A loop glutamate, held by both a lysine and a tyrosine of the starting antibody, marks this site on the translationally-controlled tumor protein homolog of Brugia malayi. All structures and binding outcomes here are computed, and none has been measured.

Target: MLIFKDAFTDDELASDSFPMKLVDGLIWEFKGRQVVRREGEIQLAGANPSAEGEDGDEGSEECVERGIDFVLNHRLQEMNCYEDLVTFKSYCKSFMKKVVELMQKNGKSEAEISEFKRKIPAWVVSLLSKDRFKQLQFFIGERMAEGQGEGQVAVVEYRDEEDGEVPYLMLVKEALIEEKQ

Starting Fv: VH: DVQLQESGPSLVKPSQTLSLTCSVTGDLDGRDKFSWIRKFPGNRLEYMGYVNQRGSTVYNPSLKSRISITRDTSKNQYYLDLNSVTTEDTATYYCANSRGDYWGQGTLVTVSA VL: DIVLTQSPATLSVTPGNSVSLSCRASQSIGEFVHWYQQKSHESPRLLIKFASELLSGIPSRFSGSGSGTDFTLSINSVETEDFGMYFCQQAYSAIQTFGGGTKLEIK

The predicted pose of the binder on its target:
């Protein structure tokens, strides 16, 4: 299994256990789904998990987690602050500078760095388009959330597909480290 | 104009599940998340968690697996279930939108044998 | 977890005097602090969002400042209606923790 870690905080952000696609050589996109989980039902002695009716929770007293599978699996922490446009723009400016510095430190070619500098602002601007930004969700890794460094903000977007709304996790490739496990 | 109203029992016995309902009327921002917050007798506020429009939840780690926040979109209602309560769960419980500009009146829940 | 520490725990003041309430975060949270007032038997009332944005209908004697880790709520010329509890809340993360509160009481 290949783990994608934040290059700055060492947080696990994603894995290849999710369908994934590299877009424009720049952004890894991971396909998720909305799920219901029984994590922490330790006290249910002798009982099986709830039957097929879990999605139809009819005021059940069950203690379950509901969310996107990659968010739950990688313990991503949702952040309200990036829903503010000014804050997100400020983050993006600082983040792009950090990634360029990282690419230089890692010996990336001048051509690779120049291509990143050209592509990444266009991607950011595309997220800020009318109505798209309002629908985005923002997540960070656990270490970043605990103040153990500043890494990338993972962007989540629901997209309409034949099977309904599908959440996609978007991560900047150049700010990731890939590890086999 | 937005209004929130908590409802549920005012007395719950230890080891039982505390169940509350938040009823919402009026038009809300499409990105609104609904939170449960409680105030202990010593005037301490605790953020319990929220549920969003798609049913995704985020919970305060201090409540671990004891908490469940759910919604019924058709009724515009939001629910809190807190399992295995003790007297330490005695508090006034509020629902609010996550931006904090709309709060219910609060409901006092006493956990006592 | 982001811990918010409010000081002082209690602040006694004569009406007409000005006061400042402190909120400190355990990590940098930009300007993502909200301030609430809560009087006895009432729900919390949002006064200031994003450290310094005064909500509509809140008297101009209230103001907020700060960024990063240190935040201040100021009340210029305290009025008798201002006595009660004041809470800061971080709005940086999804778990929007509260400070321990400052009680503003008459001297």
């Amino acid at each position: 299994m290949l783990i994608f870690k934040d290059a700055f905080t060492d947080d696990e952000l994603a894995s290849d256990s999710f369908p994934m696609k590299l877009v424009d050589g720049l952004i890894w996109e991971f396909k998720g789904r909305q799920v219901v989980r029984r994590e922490g039902e330790i006290q249910l002695a002798g009982a099986n998990p709830s039957a097929e009716g879990e999605d139809g929770d009819e005021g059940s007293e069950e203690c379950v987690e509901r969310g996107i599978d990659f968010v739950l699996n990688h313990r991503l922490q949702e952040m309200n602050c990036y829903e503010d446009l000014v804050t997100f723009k400020s983050y993006c400016k600082s983040f792009m500078k950090k990634v360029v510095e990282l690419m230089q430190k890692n010996g990336k070619s001048e051509a690779e760095i120049s291509e990143f500098k050209r592509k990444i602002p266009a991607w950011v601007v595309s997220l800020l388009s009318k109505d798209r930004f309002k629908q985005l969700q923002f997540f960070i890794g656990e270490r970043m959330a605990e103040g153990q460094g500043e890494g990338q903000v993972a962007v989540v977007e629901y997209r309409d597909e034949e099977d309904g709304e599908v959440p996609y996790l978007m991560l900047v490739k150049e700010a990731l480290i890939e590890e086999k496990q | 104009d937005v209004q929130l109203q908590e409802s549920g029992p005012s007395l719950v016995k230890p080891s039982q599940t505390l169940s509350l309902t938040c009823s919402v009327t009026g038009d809300l921002d499409g990105r609104d998340k609904f939170s449960w917050i409680r105030k202990f007798p010593g005037n301490r506020l605790e953020y319990m968690g929220y549920v969003n429009q798609r049913g995704s939840t985020v919970y305060n780690p201090s409540l671990k697996s004891r908490i469940s926040i759910t919604r019924d979109t058709s009724k515009n209602q939001y629910y809190l279930d807190l399992n295995s309560v003790t007297t330490e769960d005695t508090a006034t419980y509020y629902c609010a939108n996550s931006r904090g500009d709309y709060w219910g009146q609060g409901t006092l829940v006493t956990v006592s044998a | 977890d982001i811990v918010l520490t409010q000081s002082p725990a209690t602040l006694s003041v004569t009406p007409g005097n000005s006061v400042s309430l402190s909120c400190r975060a355990s990590q940098s949270i930009g300007e993502f602090v909200h301030w609430y007032q809560q009087k006895s038997h009432e729900s919390p009332r949002l006064l200031i969002k994003f450290a310094s944005e005064l909500l509509s209908g809140i008297p101009s004697r209230f103001s907020g400042s700060g960024s990063g880790t240190d935040f201040t709520l100021s009340i210029n010329s305290v009025e008798t209606e201002d006595f009660g509890m004041y809470f800061c809340q971080q709005a940086y993360s999804a778990i929007q923790t509260f400070g321990g509160g400052t009680k503003l009481e008459i001297k």

Numbering is sequential along each chain, and residues labelled heavy or light are the binder's. The glutamate is target E78. Heavy K33 forms salt bridges with it and target E83, and heavy Y50 hydrogen-bonds to it. Light CDR3 follows the target backbone from E78 to C81, while heavy CDR2 meets the strands carrying target Q34, R66 and Y158.

Heavy R54->H, in CDR2, likely makes a better binder than the starting design. The arginine lies against target Y158 and forms a salt bridge with target E165. Histidine keeps the Y158 contact, hydrogen-bonds to E165 and bonds through its backbone to target Q34. Elsewhere, heavy K64 meets target E65 and light S93 leaves target M79. A compact polar ring may fit here well enough to outweigh the lost salt bridge. This mutant becomes the best design so far.

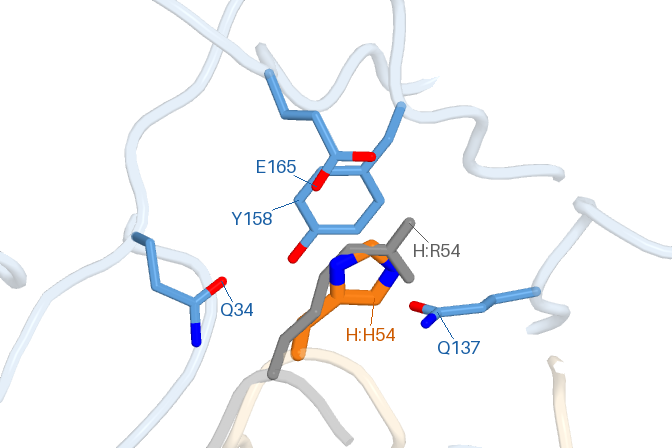
Heavy R54->H beside target Q34, Y158 and E165, with the old side chain gray, the new one orange and target residues blue. Throughout, dashed lines are the polar contacts of just the one model drawn; the text counts only contacts that most of the models share.

Scoring heavy S56->N with light F32->Y suggests unchanged binding. In heavy CDR2, asparagine retains serine's hydrogen bond to target Q34, adds one to target Y158 and touches target G67. In light CDR1, tyrosine rests on target C81 and T87 as phenylalanine does, and also hydrogen-bonds to T87. The extra bonds may only replace those these groups would make with water. Neither mutation is kept.

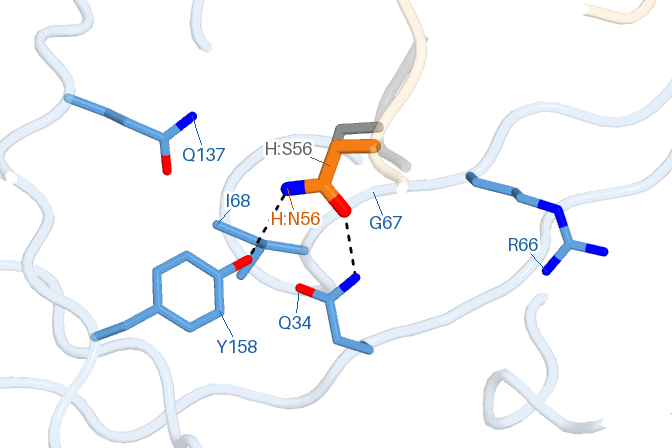
Heavy S56->N near target Q34, G67 and Y158.

Heavy Q53->R with heavy S56->N is predicted to leave binding as it was. Glutamine 53, in CDR2, only grazes target Q137, whereas the longer arginine hydrogen-bonds to target Q135. Asparagine again bonds to target Q34 and Y158, and contacts target R66 and G67. Heavy H54 loses its backbone bond to Q34, which may offset these gains. The pair is set aside.

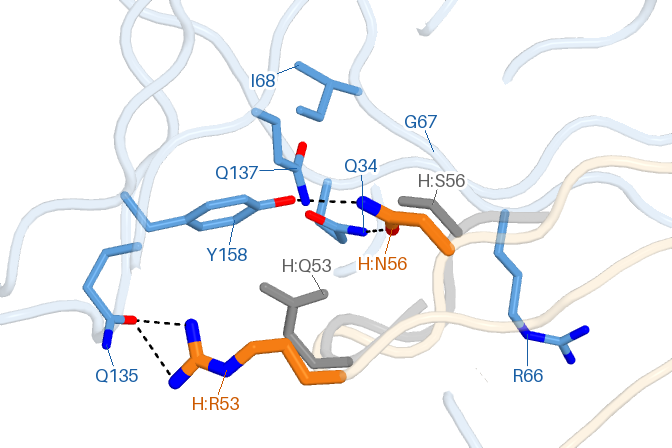
Heavy Q53->R and S56->N among target Q34, R66, G67, Q135 and Y158.

Heavy H54->S with light F32->N likely gives a poorer binder than the best design so far. Serine keeps the backbone bond to target Q34, and both touches and hydrogen-bonds to target Y158, but no longer reaches target E165. Asparagine contacts target C81 but gives up T87, and heavy K64 leaves target E65. Both side chains shrink and lose a partner, so either could be responsible. Both are discarded.

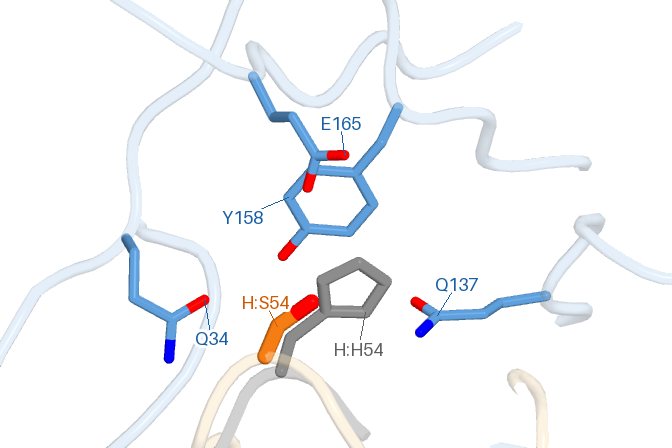
Heavy H54->S with target Q34, Y158 and E165.

Modelling light Q27->K with light S28->R, both in CDR1, suggests no change in binding. The glutamine hydrogen-bonds to the backbone of target A145 and E146 and lies against E146, while lysine keeps only the E146 contacts. Neither serine nor arginine at light 28 has a lasting partner. The added positive charge forms no salt bridge, and the pair is dropped.

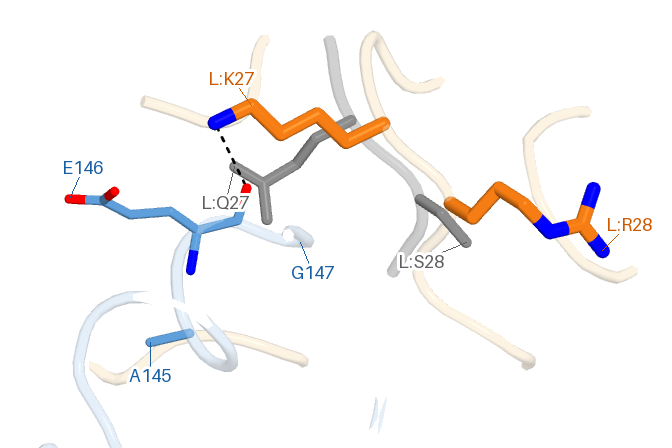
Light Q27->K and S28->R near target A145, E146 and G147.

The expected effect of heavy R99->I with light F32->R is to leave binding where it stands. Heavy 99, in CDR3, makes no consistent target contact with either side chain. At light 32, arginine stays against target C81 and hydrogen-bonds to its backbone and to target T87. A long polar side chain can apparently stand in for the ring by reaching the same residues. Neither mutation is retained.

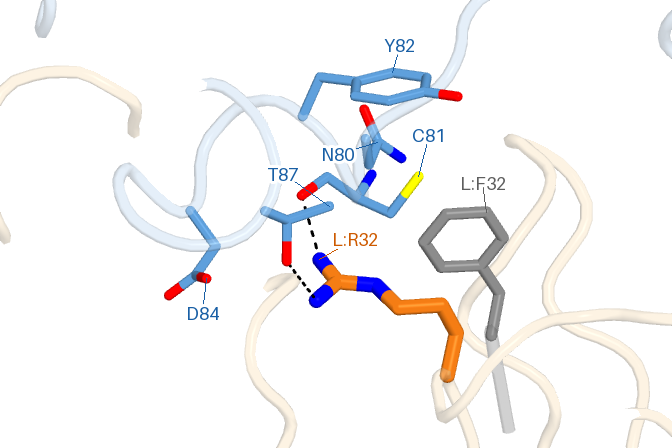
Light F32->R beside target C81, D84 and T87.

Heavy R31->H with light Y92->I is likely on par with the best design so far. The arginine, in heavy CDR1, contacts target E83 and K134 and bonds to the backbone of target F133 and K134. Histidine keeps the K134 interactions and touches target Q135 in place of E83 and F133. The CDR3 tyrosine, which in the best design so far lies against target M79 and A145 and bonds to the backbone of target M144, becomes an isoleucine touching only M79. The lost contacts seem dispensable, but the pair offers no gain and is not kept.

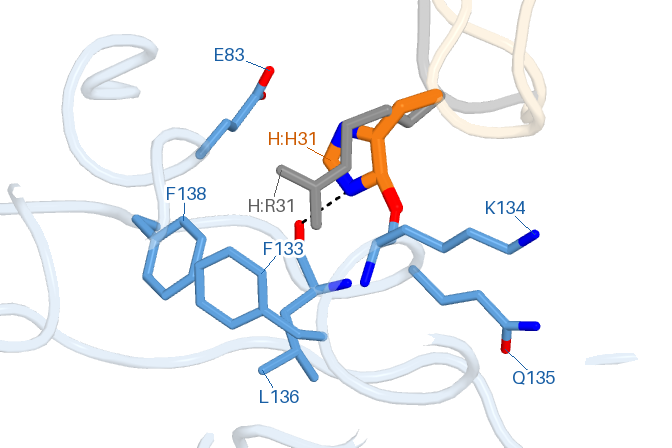
Heavy R31->H near target E83, F133, K134 and Q135.

The prediction for heavy R31->K with light Y92->F points to unchanged binding. Lysine gives up the arginine's contacts and rests against target Q135. Phenylalanine, lacking the hydroxyl, loses target M144 and A145, but lies on target M79 and C81 and pairs its backbone with target N80 and C81. Contact with M79 is common to every residue tried at light 92. These mutations are also left behind.

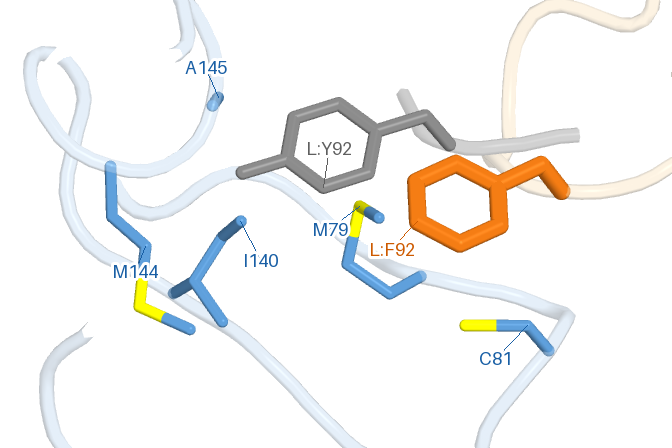
Light Y92->F with target M79, C81, M144 and A145.

Heavy R31->K with light S93->M is computed to boost binding. The lysine only brushes target K134 and Q135, and heavy K33 loses its hydrogen bond to target N80. In light CDR3, however, a serine that scarcely meets target E78 and M79 becomes a methionine nestled against target Q77, M79 and A145. This flexible, nonpolar side chain is a plausible source of the gain, although it is not tested alone. Both mutations enter the best design so far.

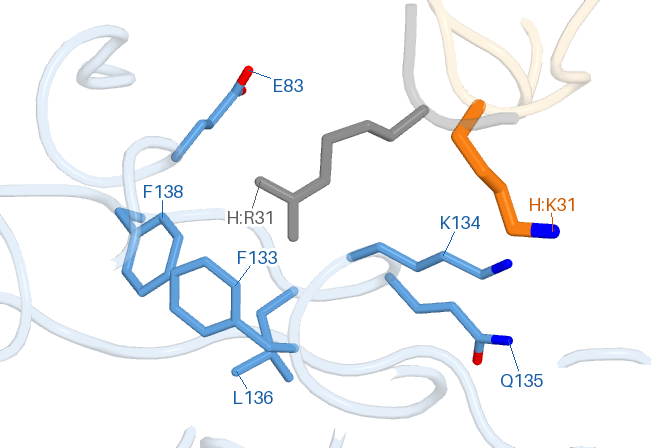
Heavy R31->K beside target E83, K134 and Q135.

Heavy S56->N with light A91->I likely binds about as well as the best design so far. Asparagine once more adds target Y158, R66 and G67 to serine's contact with Q34. Isoleucine, in light CDR3, preserves alanine's backbone pairing with target C81, leans on that residue and gains a backbone bond to target N80. The contacts do not explain the lack of improvement, and neither mutation is adopted.

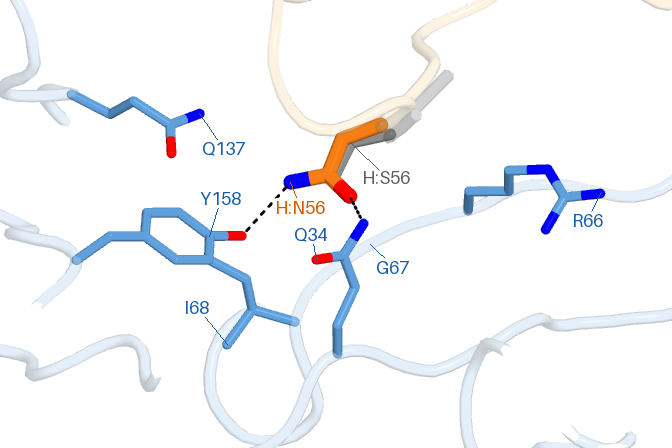
Heavy S56->N with target Q34, R66, G67 and Y158.

Scoring heavy K31->R with light A91->I suggests that binding holds steady. The restored arginine recovers its contacts with target E83, F133 and K134, while isoleucine shows only the backbone pairing with target C81 that alanine already makes. This supports the inference that the contacts at heavy 31 contribute little. Lysine and alanine stay.

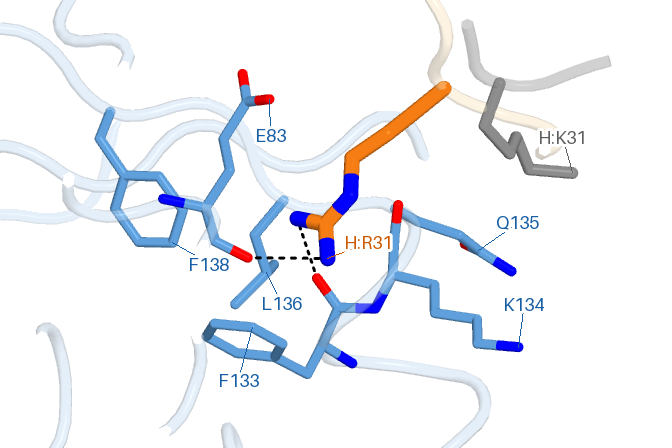
Heavy K31->R near target E83, F133 and K134.

Heavy G55->N with heavy S98->Q is expected to leave binding unaltered. Position 55, in CDR2, only skims target Q34 and R66 before and after, and position 98, in CDR3, likewise remains at the fringe of target N80. Neither amide finds a firm partner, and neither is carried forward.

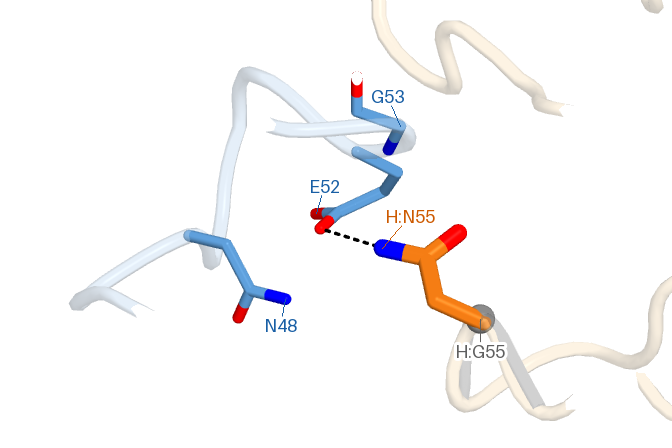
Heavy G55->N with target N48, E52 and G53.

Heavy Q53->R with heavy S98->Y likely yields a better binder than the best design so far. Glutamine 53 has no stable partner here, and arginine merely approaches target E165. Tyrosine settles against target N80, which serine hardly reaches. Light A91 gains a backbone bond to N80 and light A94 meets target M79, while light M93 loses target Q77 and A145. The broad ring may fill space that serine and glutamine leave open, though its effect cannot be separated from the arginine's. Both mutations are kept.

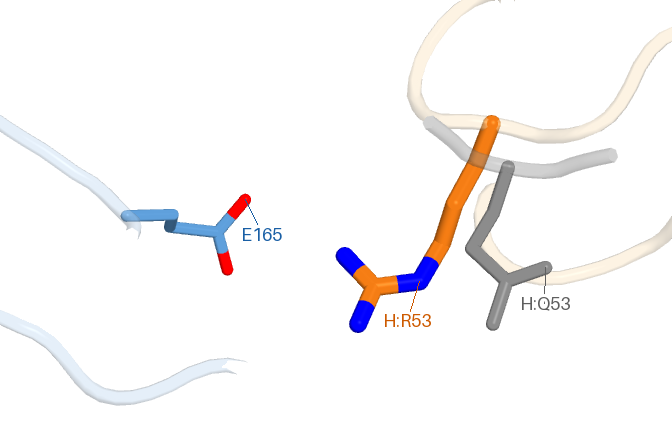
Heavy Q53->R with target E165.

Modelling heavy Y50->G with light F32->W suggests poorer binding. Glycine removes the CDR2 tyrosine's ring and its hydrogen bond to target E78, and light A94 loses target M79. Tryptophan covers the same target residues as phenylalanine, C81, D84 and T87. The missing tyrosine is the likelier cause, although the larger ring could also carry a cost. The mutant is rejected.

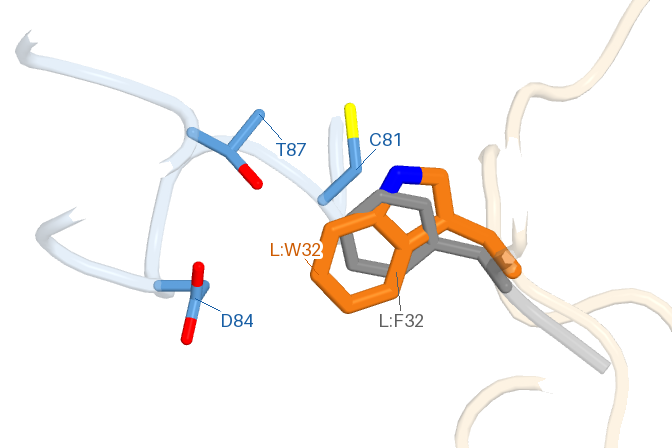
Light F32->W against target C81, D84 and T87.

The best design overall carries heavy R31->K, Q53->R, R54->H and S98->Y with light S93->M. It is predicted to bind far better than the start, and its interface is modelled with confidence.

Final Fv: VH: DVQLQESGPSLVKPSQTLSLTCSVTGDLDGKDKFSWIRKFPGNRLEYMGYVNRHGSTVYNPSLKSRISITRDTSKNQYYLDLNSVTTEDTATYYCANYRGDYWGQGTLVTVSA VL: DIVLTQSPATLSVTPGNSVSLSCRASQSIGEFVHWYQQKSHESPRLLIKFASELLSGIPSRFSGSGSGTDFTLSINSVETEDFGMYFCQQAYMAIQTFGGGTKLEIK

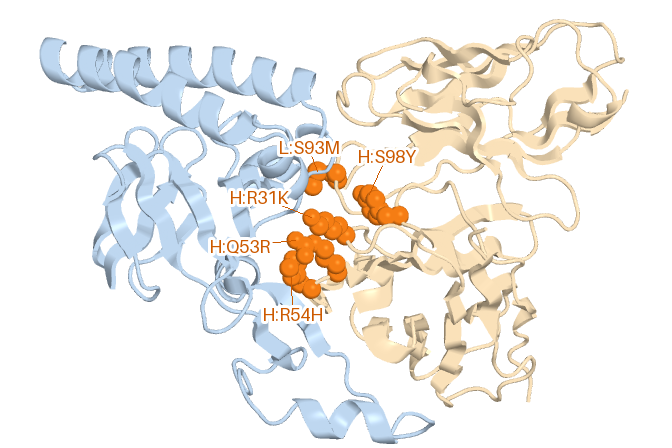
The final complex, with the target pale blue, the binder pale orange and side chains that differ from the start as orange spheres.

The predictions favor a binder centered on target E78 to C81. Lysine at heavy 33 and tyrosine at heavy 50 engage E78, while light 91, 92 and 94 bond to this loop through their backbones. Nonpolar bulk at light 92 and 93 suits target M79, tyrosine at heavy 98 suits target N80, and light 32 accepts phenylalanine, tyrosine or arginine spanning target C81 and T87. On the strands, histidine is preferred at heavy 54 between target Y158 and E165, supported by heavy T57 against target R66 and framework heavy K64 paired with target E65. Serine suffices at heavy 56, and heavy 31 tolerates arginine, lysine or histidine. Extra peripheral charge or hydrogen bonds bring no reliable predicted gain. Shrinking heavy 50, heavy 54 or light 32 is best avoided, with the caveat that each such loss is seen only in a double mutant.